Interviewer: One histidine stands out at this site, a ring that can hydrogen bond among many leucines, glycines and alanines. It belongs to a response regulator from an unclassified Variovorax, and the binder is a small helical protein. Everything we discuss is computed, poses and rankings alike; nothing has been measured. Here are the two starting chains.
Target: MNCVLVGDRHQGLGEGIRGLLESTFSAVVRVADAVSLVEGAARLQPEVVIVELALADGDLRRLVTALRGAAPSAKVLLLSAHDQSGVAALALDAGVDGFVLKRLIAGDLLAAIDALLAGDRYVSSGVVV
Starting binder: SEEEEEMKEEVKGMTPEEFHKFIKEIEKDEDSEEERIIRILKYMRIFLQIHGGNAKALVKYFQ

Predicted complex (target, then binder):
């Protein structure tokens, strides 16, 4: 059973991601806040957690640490509107497995999921790590 | 929905390569980034549905 958990504060983006992924995964669950994301990770043990950076409320390391504790085997994929290299570097340092720019979501989202599930790291092109 | 049927008509004859170019043009739009990204995700879902839901085939063309 392949499960993906999506954390996104704005309903439109999360619903779009869920609609796209439902053809590939058995279950795609969306939550709108960090507490629900960590609780959902613990309960569902998803293969991938996709989280928009804004959901971390400025403390990405704390969120990633909580997700790792809740679902140790889950791959963590961060979606970000920020294409500055400092943001990606901070995200990787915080322990995410992948970093995707939202503006490149068409080319990168599905590729990142495939890479993460294969055990590889993924970072959107155009971002210097 | 009526919007989604129009989107389906827009893309239903495209090859994956043509669809890739189509999405790349939308990515260049300067209007609301959030609305643009949501529209892209809808097009991708619709295109996958037309092609039997094979996401791996689509990823190949976006590389």
């Amino acid at each position: 059973m392949n499960c993906v958990l999506v954390g996104d504060r704005h309903q439109g983006l999360g619903e779009g991601i869920r609609g796209l992924l439902e053809s590939t995964f058995s279950a795609v669950v969306r939550v709108a806040d960090a507490v629900s994301l960590v609780e959902g990770a613990a309960r569902l043990q998803p293969e991938v957690v996709i989280v928009e950076l804004a959901l971390a409320d400025g403390d990405l390391r704390r969120l990633v640490t909580a997700l790792r504790g809740a679902a140790p085997s889950a791959k963590v994929l961060l979606l970000s509107a920020h294409d500055q290299s400092g943001v990606a570097a901070l995200a990787l340092d915080a322990g995410v497995d992948g970093f995707v720019l939202k503006r490149l979501i068409a080319g990168d989202l599905l590729a990142a999921i495939d890479a993460l599930l294969a055990g590889d790291r993924y970072v959107s092109s155009g971002v210097v790590v | 929905s009526e919007e989604e049927e129009e989107m389906k008509e827009e893309v239903k004859g495209m090859t994956p390569e043509e669809f890739h170019k189509f999405i790349k043009e939308i990515e260049k739009d300067e209007d609301s980034e959030e609305e643009r990204i949501i529209r892209i995700l809808k097009y991708m879902r619709i295109f996958l549905q037309i092609h039997g839901g094979n996401a791996k085939a689509l990823v190949k063309y976006f590389q």
Where does that histidine sit, and what surrounds it?

Designer: It is the target's His10, in a loop, and the binder's Glu34 rests against it. Nearby, helix 3 of the binder lies along target residues such as Gly12, Gly16, Leu20 and Ile105. Helix 4 covers Ala106, Leu110 and Ala111. Lys102 and Arg103 add positive charge at one edge, and Asp114 adds negative charge at another. Whether any of these designs really binds is unknown.

Interviewer: The first variant combines isoleucine 37 to methionine, glycine 53 to alanine and phenylalanine 62 to glutamate. What do the old residues do?

Designer: In helix 3, the binder's Ile37 lies against target Lys102 and Ile105. Gly53, in a loop, only grazes Ser23, while Phe62 in helix 4 covers Ala106 and Gly107. The variant is predicted to bind worse, so the starting design remains the current lead. Met37 now meets Leu13 and Lys102 but leaves Ile105, Ala53 has no lasting contact, and Glu62 merely brushes Gly107. A charged side chain probably suits that nonpolar patch poorly, though the three substitutions cannot be separated here.

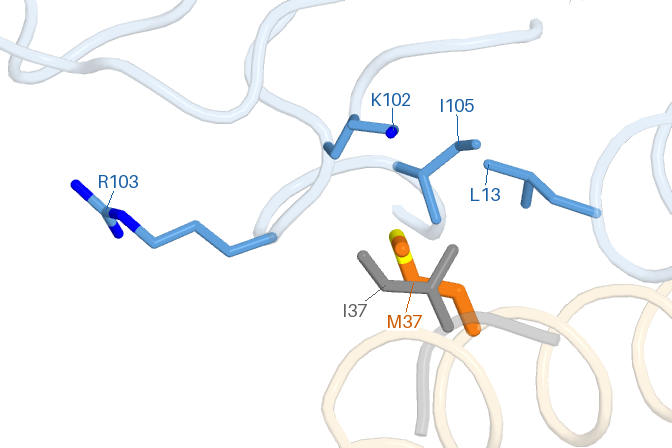
Isoleucine 37 to methionine, with the old side chain in gray, the new one in orange and target residues Leu13, Lys102, Arg103 and Ile105 in blue. The close-ups each come from a single predicted structure, whose polar contacts are dashed; the description keeps to bonds found in a majority of the models.

Interviewer: Next come arginine 45 to threonine and leucine 48 to tyrosine, both in helix 3.

Designer: Arg45 lies against the target's Gly19, and Leu48 makes light contact with Leu20 and Ser23. Together, the substitutions are predicted to impair binding, and the lead is unchanged. Thr45 touches Gly19 and Leu20, and its side chain hydrogen bonds to the backbone of Leu20; Tyr48 sits against Ser23. The added contacts do not explain the drop. Losing arginine's length and charge may matter, but the tyrosine could equally be responsible.

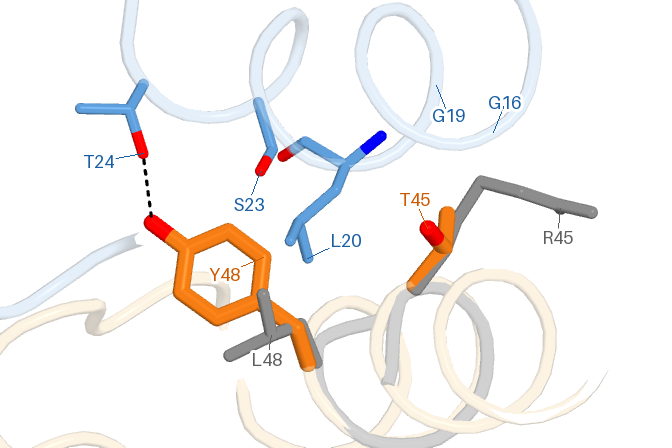
Arginine 45 to threonine and leucine 48 to tyrosine, near target residues Gly16, Gly19, Leu20, Ser23 and Thr24.

Interviewer: What about valine 59 to isoleucine in helix 4?

Designer: Val59 covers target Leu110 and Ala111. This substitution is predicted to be neutral, and the lead stays as it is. Ile59 keeps both contacts, as one might expect when one branched, nonpolar side chain replaces another.

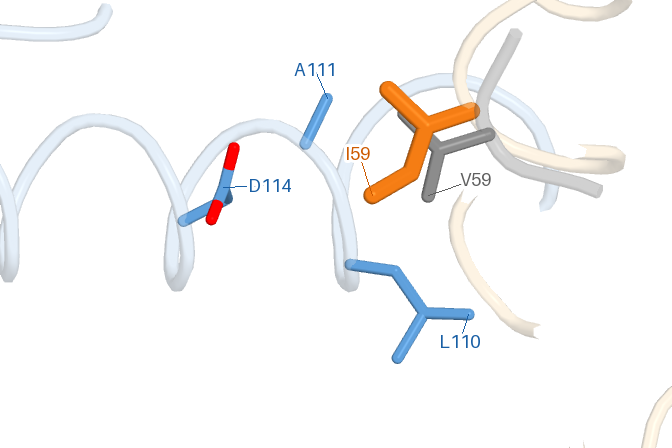
Valine 59 to isoleucine, beside target residues Leu110, Ala111 and Asp114.

Interviewer: Now methionine 44 to valine, back in helix 3.

Designer: Met44 reaches the target's Leu20 and Ala106. The variant ranks lower than the current lead and is set aside. Val44 still touches both residues, so the list of contacts does not show what is lost. The likeliest reason is size: valine is shorter and offers less nonpolar surface.

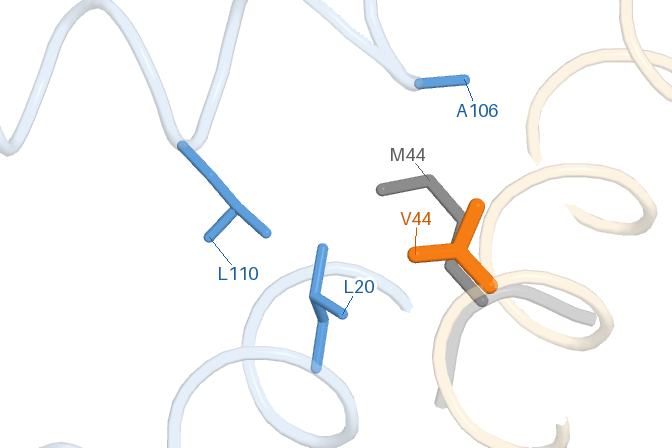
Methionine 44 to valine, with target residues Leu20, Ala106 and Leu110.

Interviewer: Phenylalanine 62 comes up again, this time changed to leucine alone.

Designer: The ring of Phe62 lies over target Ala106 and Gly107. Its replacement is predicted to be neutral, and the lead does not change. Leu62 keeps Ala106 but gives up Gly107, while the binder's Met44 picks up Leu110 and Arg45 picks up Leu20. Perhaps nonpolar character matters more here than an aromatic ring.

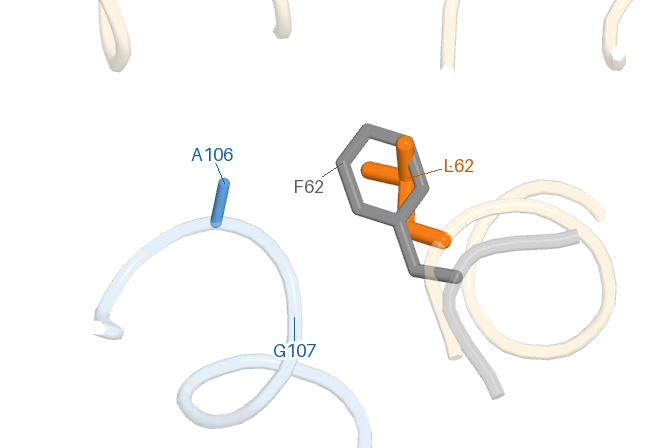
Phenylalanine 62 to leucine, next to target residues Ala106 and Gly107.

Interviewer: The next variant pairs glutamate 27 to methionine with isoleucine 38 to glutamate.

Designer: Glu27, in helix 2, lightly touches the target's Arg103, Leu104 and Ala106. Ile38, in helix 3, rests on Gly12 and Leu13. The pair is predicted to be deleterious, leaving the lead in place. Glu38 gains a hydrogen bond to His10 and stays near Gly12, but it leaves Leu13; Met27 keeps only a faint contact with Arg103. Placing a charge where a nonpolar side chain sat is a plausible cost, although Met27 may contribute too.

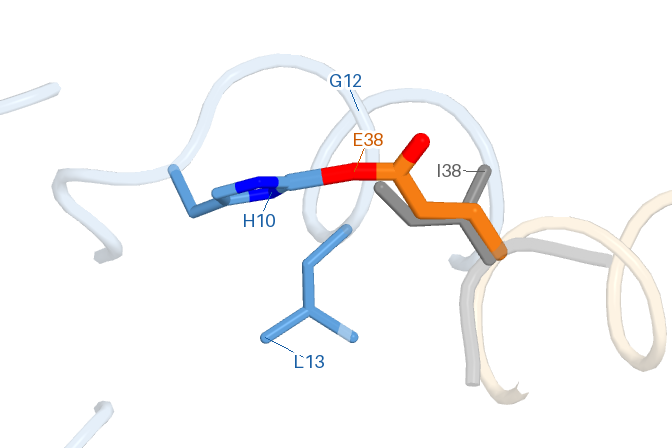
Isoleucine 38 to glutamate, with target residues His10, Gly12 and Leu13.

Interviewer: Isoleucine 37 returns, now changed to tryptophan.

Designer: In the lead, Ile37 still touches target Lys102 and Ile105. With tryptophan, the design is predicted to bind worse, and the lead holds. Trp37 lies against Lys102 and Arg103 but no longer meets Ile105. Its bulk may fit poorly beside that nonpolar residue, even though Ala55 and Leu58 of the binder both gain contact with Leu110.

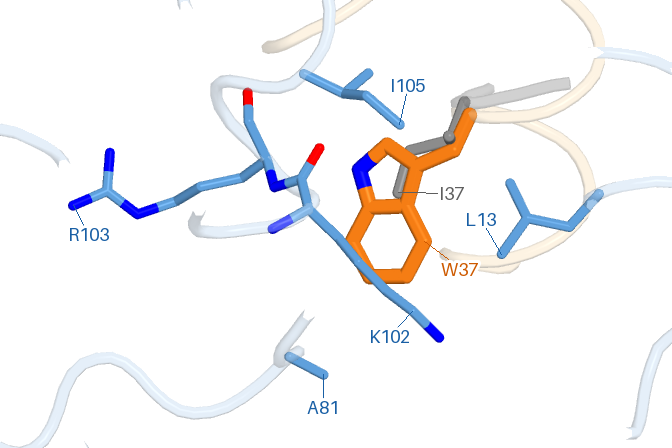
Isoleucine 37 to tryptophan, among target residues Leu13, Ala81, Lys102, Arg103 and Ile105.

Interviewer: Then three at once: leucine 48 to methionine, alanine 55 to methionine and valine 59 to isoleucine.

Designer: Leu48 lightly touches target Leu20 and Ser23, and Ala55 in helix 4 just meets Thr24 and Leu110. Val59 covers Leu110 and Ala111. This combination is predicted to improve binding and becomes the current lead. Met55 now reaches Thr24, Leu110, Ile113 and Asp114, and Ile59 adds Asp114 to its old contacts, while Met48 touches what leucine did. The longer nonpolar side chain at 55 is a likely contributor, but it was never tried alone.

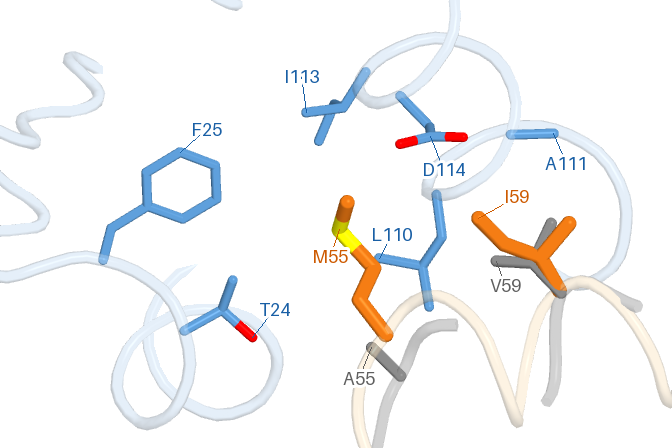
Alanine 55 to methionine and valine 59 to isoleucine, near target residues Thr24, Phe25, Leu110, Ala111, Ile113 and Asp114.

Interviewer: On that new lead, what does arginine 45 to phenylalanine do?

Designer: Arg45 now lies against both Gly19 and Leu20 of the target. Phenylalanine here is predicted to impair binding, so the lead stays. Phe45 touches the same two residues, and the binder's Leu41 loses Ile17. Those contacts explain little; the loss of arginine's positive charge is one possible reason.

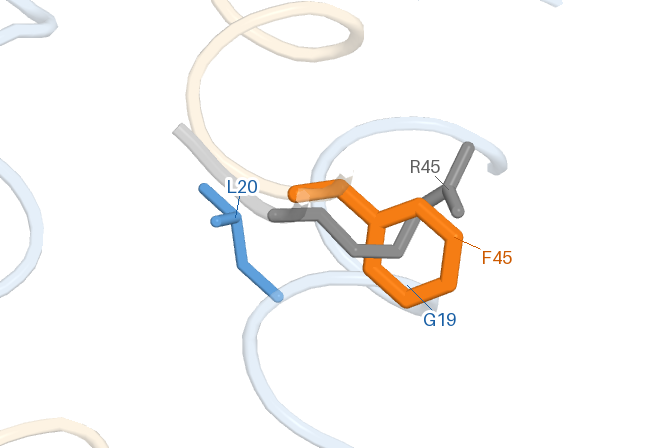
Arginine 45 to phenylalanine, beside target residues Gly19 and Leu20.

Interviewer: And isoleucine 59 to histidine?

Designer: Ile59 meets the target's Leu110, Ala111 and Asp114. The histidine variant ranks lower, and the lead is kept. His59 retains all three contacts and adds a hydrogen bond to Asp114, yet Leu41 again loses Ile17. A polar ring is probably a poor trade for isoleucine's nonpolar surface beside leucine and alanine.

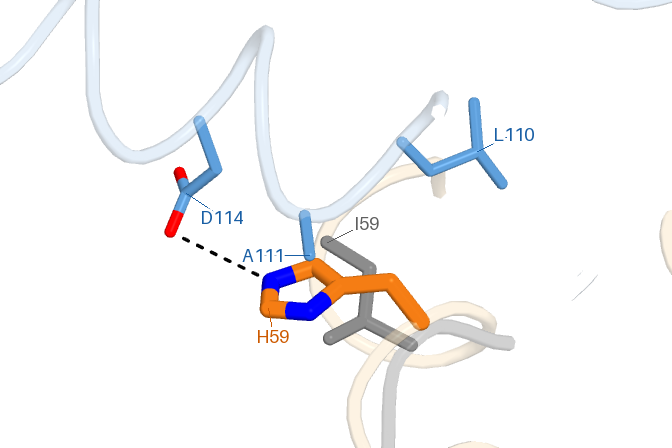
Isoleucine 59 to histidine, with target residues Leu110, Ala111 and Asp114.

Interviewer: Position 37 once more: isoleucine 37 to asparagine.

Designer: Ile37 is still against target Lys102 and Ile105. The substitution is predicted to be beneficial, and asparagine is carried into the new lead. The Asn37 side chain hydrogen bonds to the backbone of Lys102 while staying in contact with Ile105. Nearby, the binder's Glu33 now touches Lys102 and Arg103 and hydrogen bonds to the backbone of Arg103. A small polar side chain seems to suit this edge, where backbone groups are available to pair with.

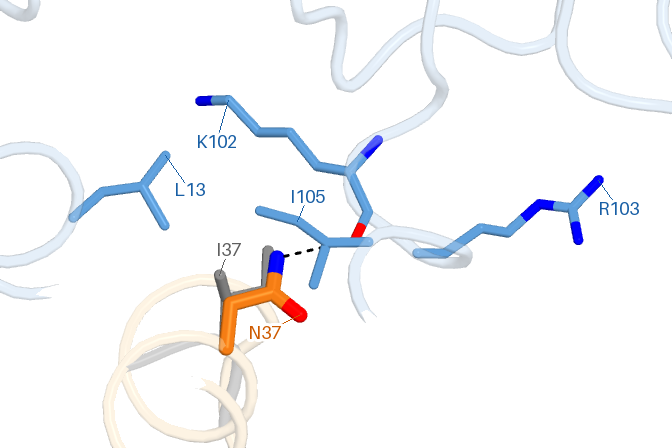
Isoleucine 37 to asparagine, near target residues Leu13, Lys102, Arg103 and Ile105.

Interviewer: Isoleucine 50 to valine and asparagine 54 to glycine come together. Do these positions touch the target?

Designer: Neither does so steadily: Ile50 is in helix 3 and Asn54 in the loop after it. Even so, the pair is predicted to improve binding and joins the lead. Val50 and Gly54 make no lasting contact either, so the interface offers no explanation. An effect on the binder's own shape is possible, but nothing here demonstrates it.

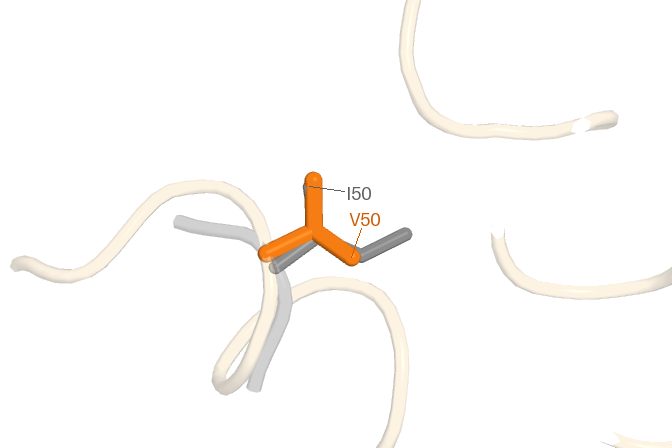
Isoleucine 50 to valine, with no target residue close enough to be drawn.

Interviewer: What happens with glycine 13 to asparagine plus isoleucine 38 to valine?

Designer: Gly13 is in a loop away from the target, and Ile38 rests on the target's Gly12. No real change is predicted, and the lead keeps its glycine and isoleucine. Asn13 stays clear of the target and Val38 still meets Gly12, which fits the swap of one nonpolar side chain for a similar one.

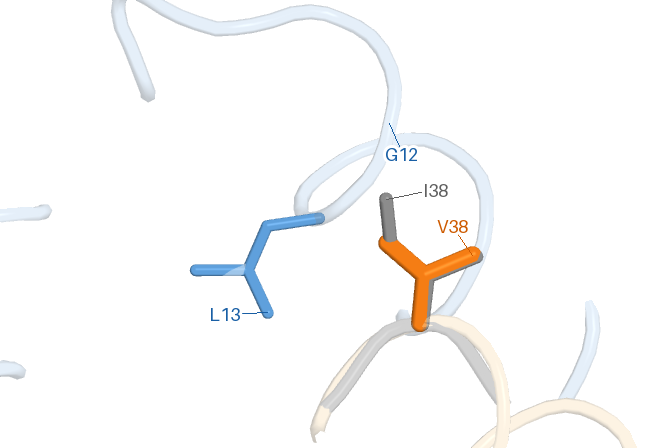
Isoleucine 38 to valine, with target residues Gly12 and Leu13.

Interviewer: Another trio: glutamate 30 to aspartate, leucine 58 to methionine and phenylalanine 62 to leucine.

Designer: Glu30, in a loop, has no steady contact. Leu58 touches the target's Leu110, and Phe62 covers Ala106 and Gly107. The trio is predicted to bind better and becomes the lead. Asp30 remains out of contact, Met58 keeps Leu110, and Leu62 keeps Ala106 without Gly107. The contacts do not account for the gain, and leucine 62 alone was neutral in the starting design, so credit stays with the group.

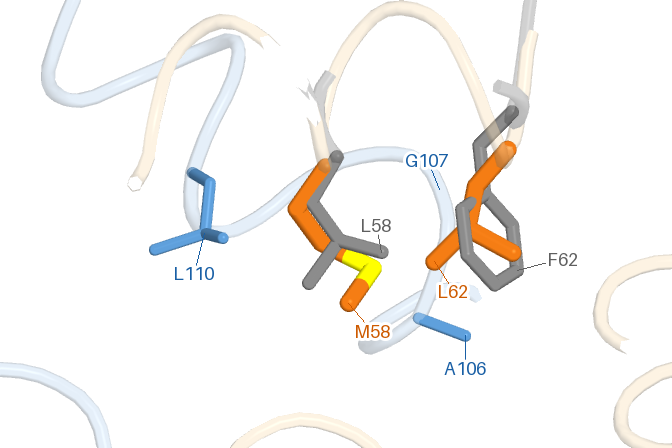
Leucine 58 to methionine and phenylalanine 62 to leucine, beside target residues Ala106, Gly107 and Leu110.

Interviewer: In helix 2, take isoleucine 23 to alanine with glutamate 27 to aspartate.

Designer: Ile23 faintly touches target Ala106, and Glu27 faintly touches Arg103 and Ala106. Here the predicted loss is large, and the lead is untouched. Both new residues lose those contacts, and Leu62 comes away from Ala106, although Arg36 gains a hydrogen bond to the backbone of Arg103. Such light contacts hardly explain so big a drop. Losing isoleucine's nonpolar bulk may disturb the binder itself, but the pair leaves that open.

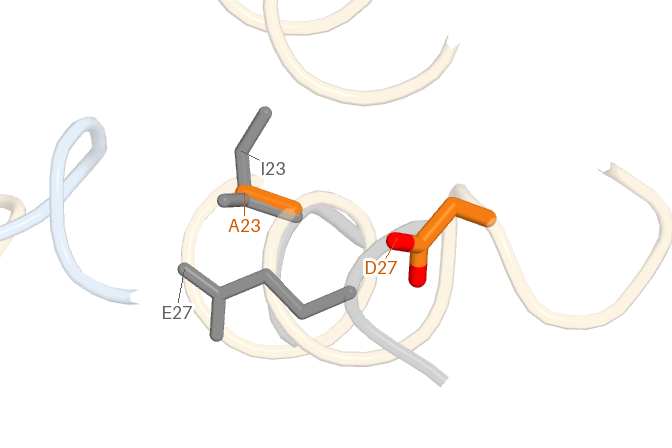
Glutamate 27 to aspartate and isoleucine 23 to alanine, with the old binder laid onto the new pose and no target residue close enough to be drawn.

Interviewer: And lysine 56 to leucine, in helix 4?

Designer: Lys56 forms a salt bridge with the target's Asp114. Replacing it is predicted to be neutral, so the lead retains lysine. Leu56 only skims Asp114. Perhaps the salt bridge adds little, or leucine's nonpolar surface makes up for it.

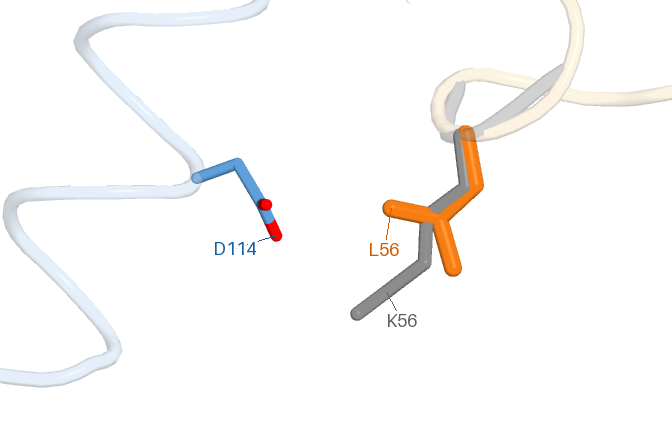
Lysine 56 to leucine, next to target residue Asp114.

Interviewer: Which design stands at the end?

Designer: The last lead, carrying every substitution adopted along the way. It ranks far higher than the starting design, and its modelled interface is confident.
Final binder: SEEEEEMKEEVKGMTPEEFHKFIKEIEKDDDSEEERNIRILKYMRIFMQVHGGGMKAMIKYLQ

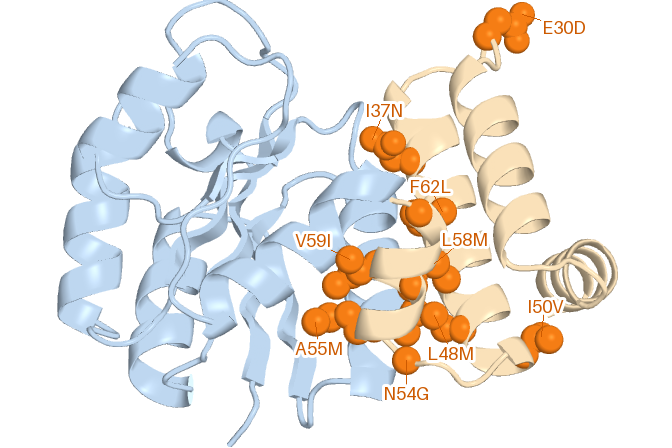
The whole final complex, with the target in pale blue, the binder in pale orange and the side chains that differ from the start as orange spheres.

Interviewer: So what does this target want from a binder?

Designer: The predictions favor a nonpolar stripe along helices 3 and 4. Leu41 sits against target Gly16, Ile17 and Ile105, and Ile40 against Ala106, though neither was varied. Position 44 favors methionine over the shorter valine. Position 38 accepts isoleucine or valine, while glutamate appears only in a losing pair. At 59, valine and isoleucine rank alike and histidine ranks lower, even with its hydrogen bond to Asp114. Position 62 tolerates phenylalanine or leucine; glutamate there belongs to a losing trio. A long methionine at 55 looks useful for reaching Leu110 and Ile113, but its gain came in company.

Interviewer: And where does polarity help?

Designer: At the edge near Lys102 and Arg103. Asparagine at 37 is the clearest single gain, pairing with the target's backbone, whereas tryptophan ranks lower and methionine was in a losing trio. Glu33 complements the positive charge there. Arginine is favored at 45: phenylalanine alone loses, and threonine loses alongside another substitution. Lys56 appears optional. Finally, residues 23 and 27 deserve caution, since changing both brings a large predicted loss despite their faint contacts. What to avoid, then, is charge within the nonpolar stripe, bulk at 37, and the assumption that an extra hydrogen bond always pays.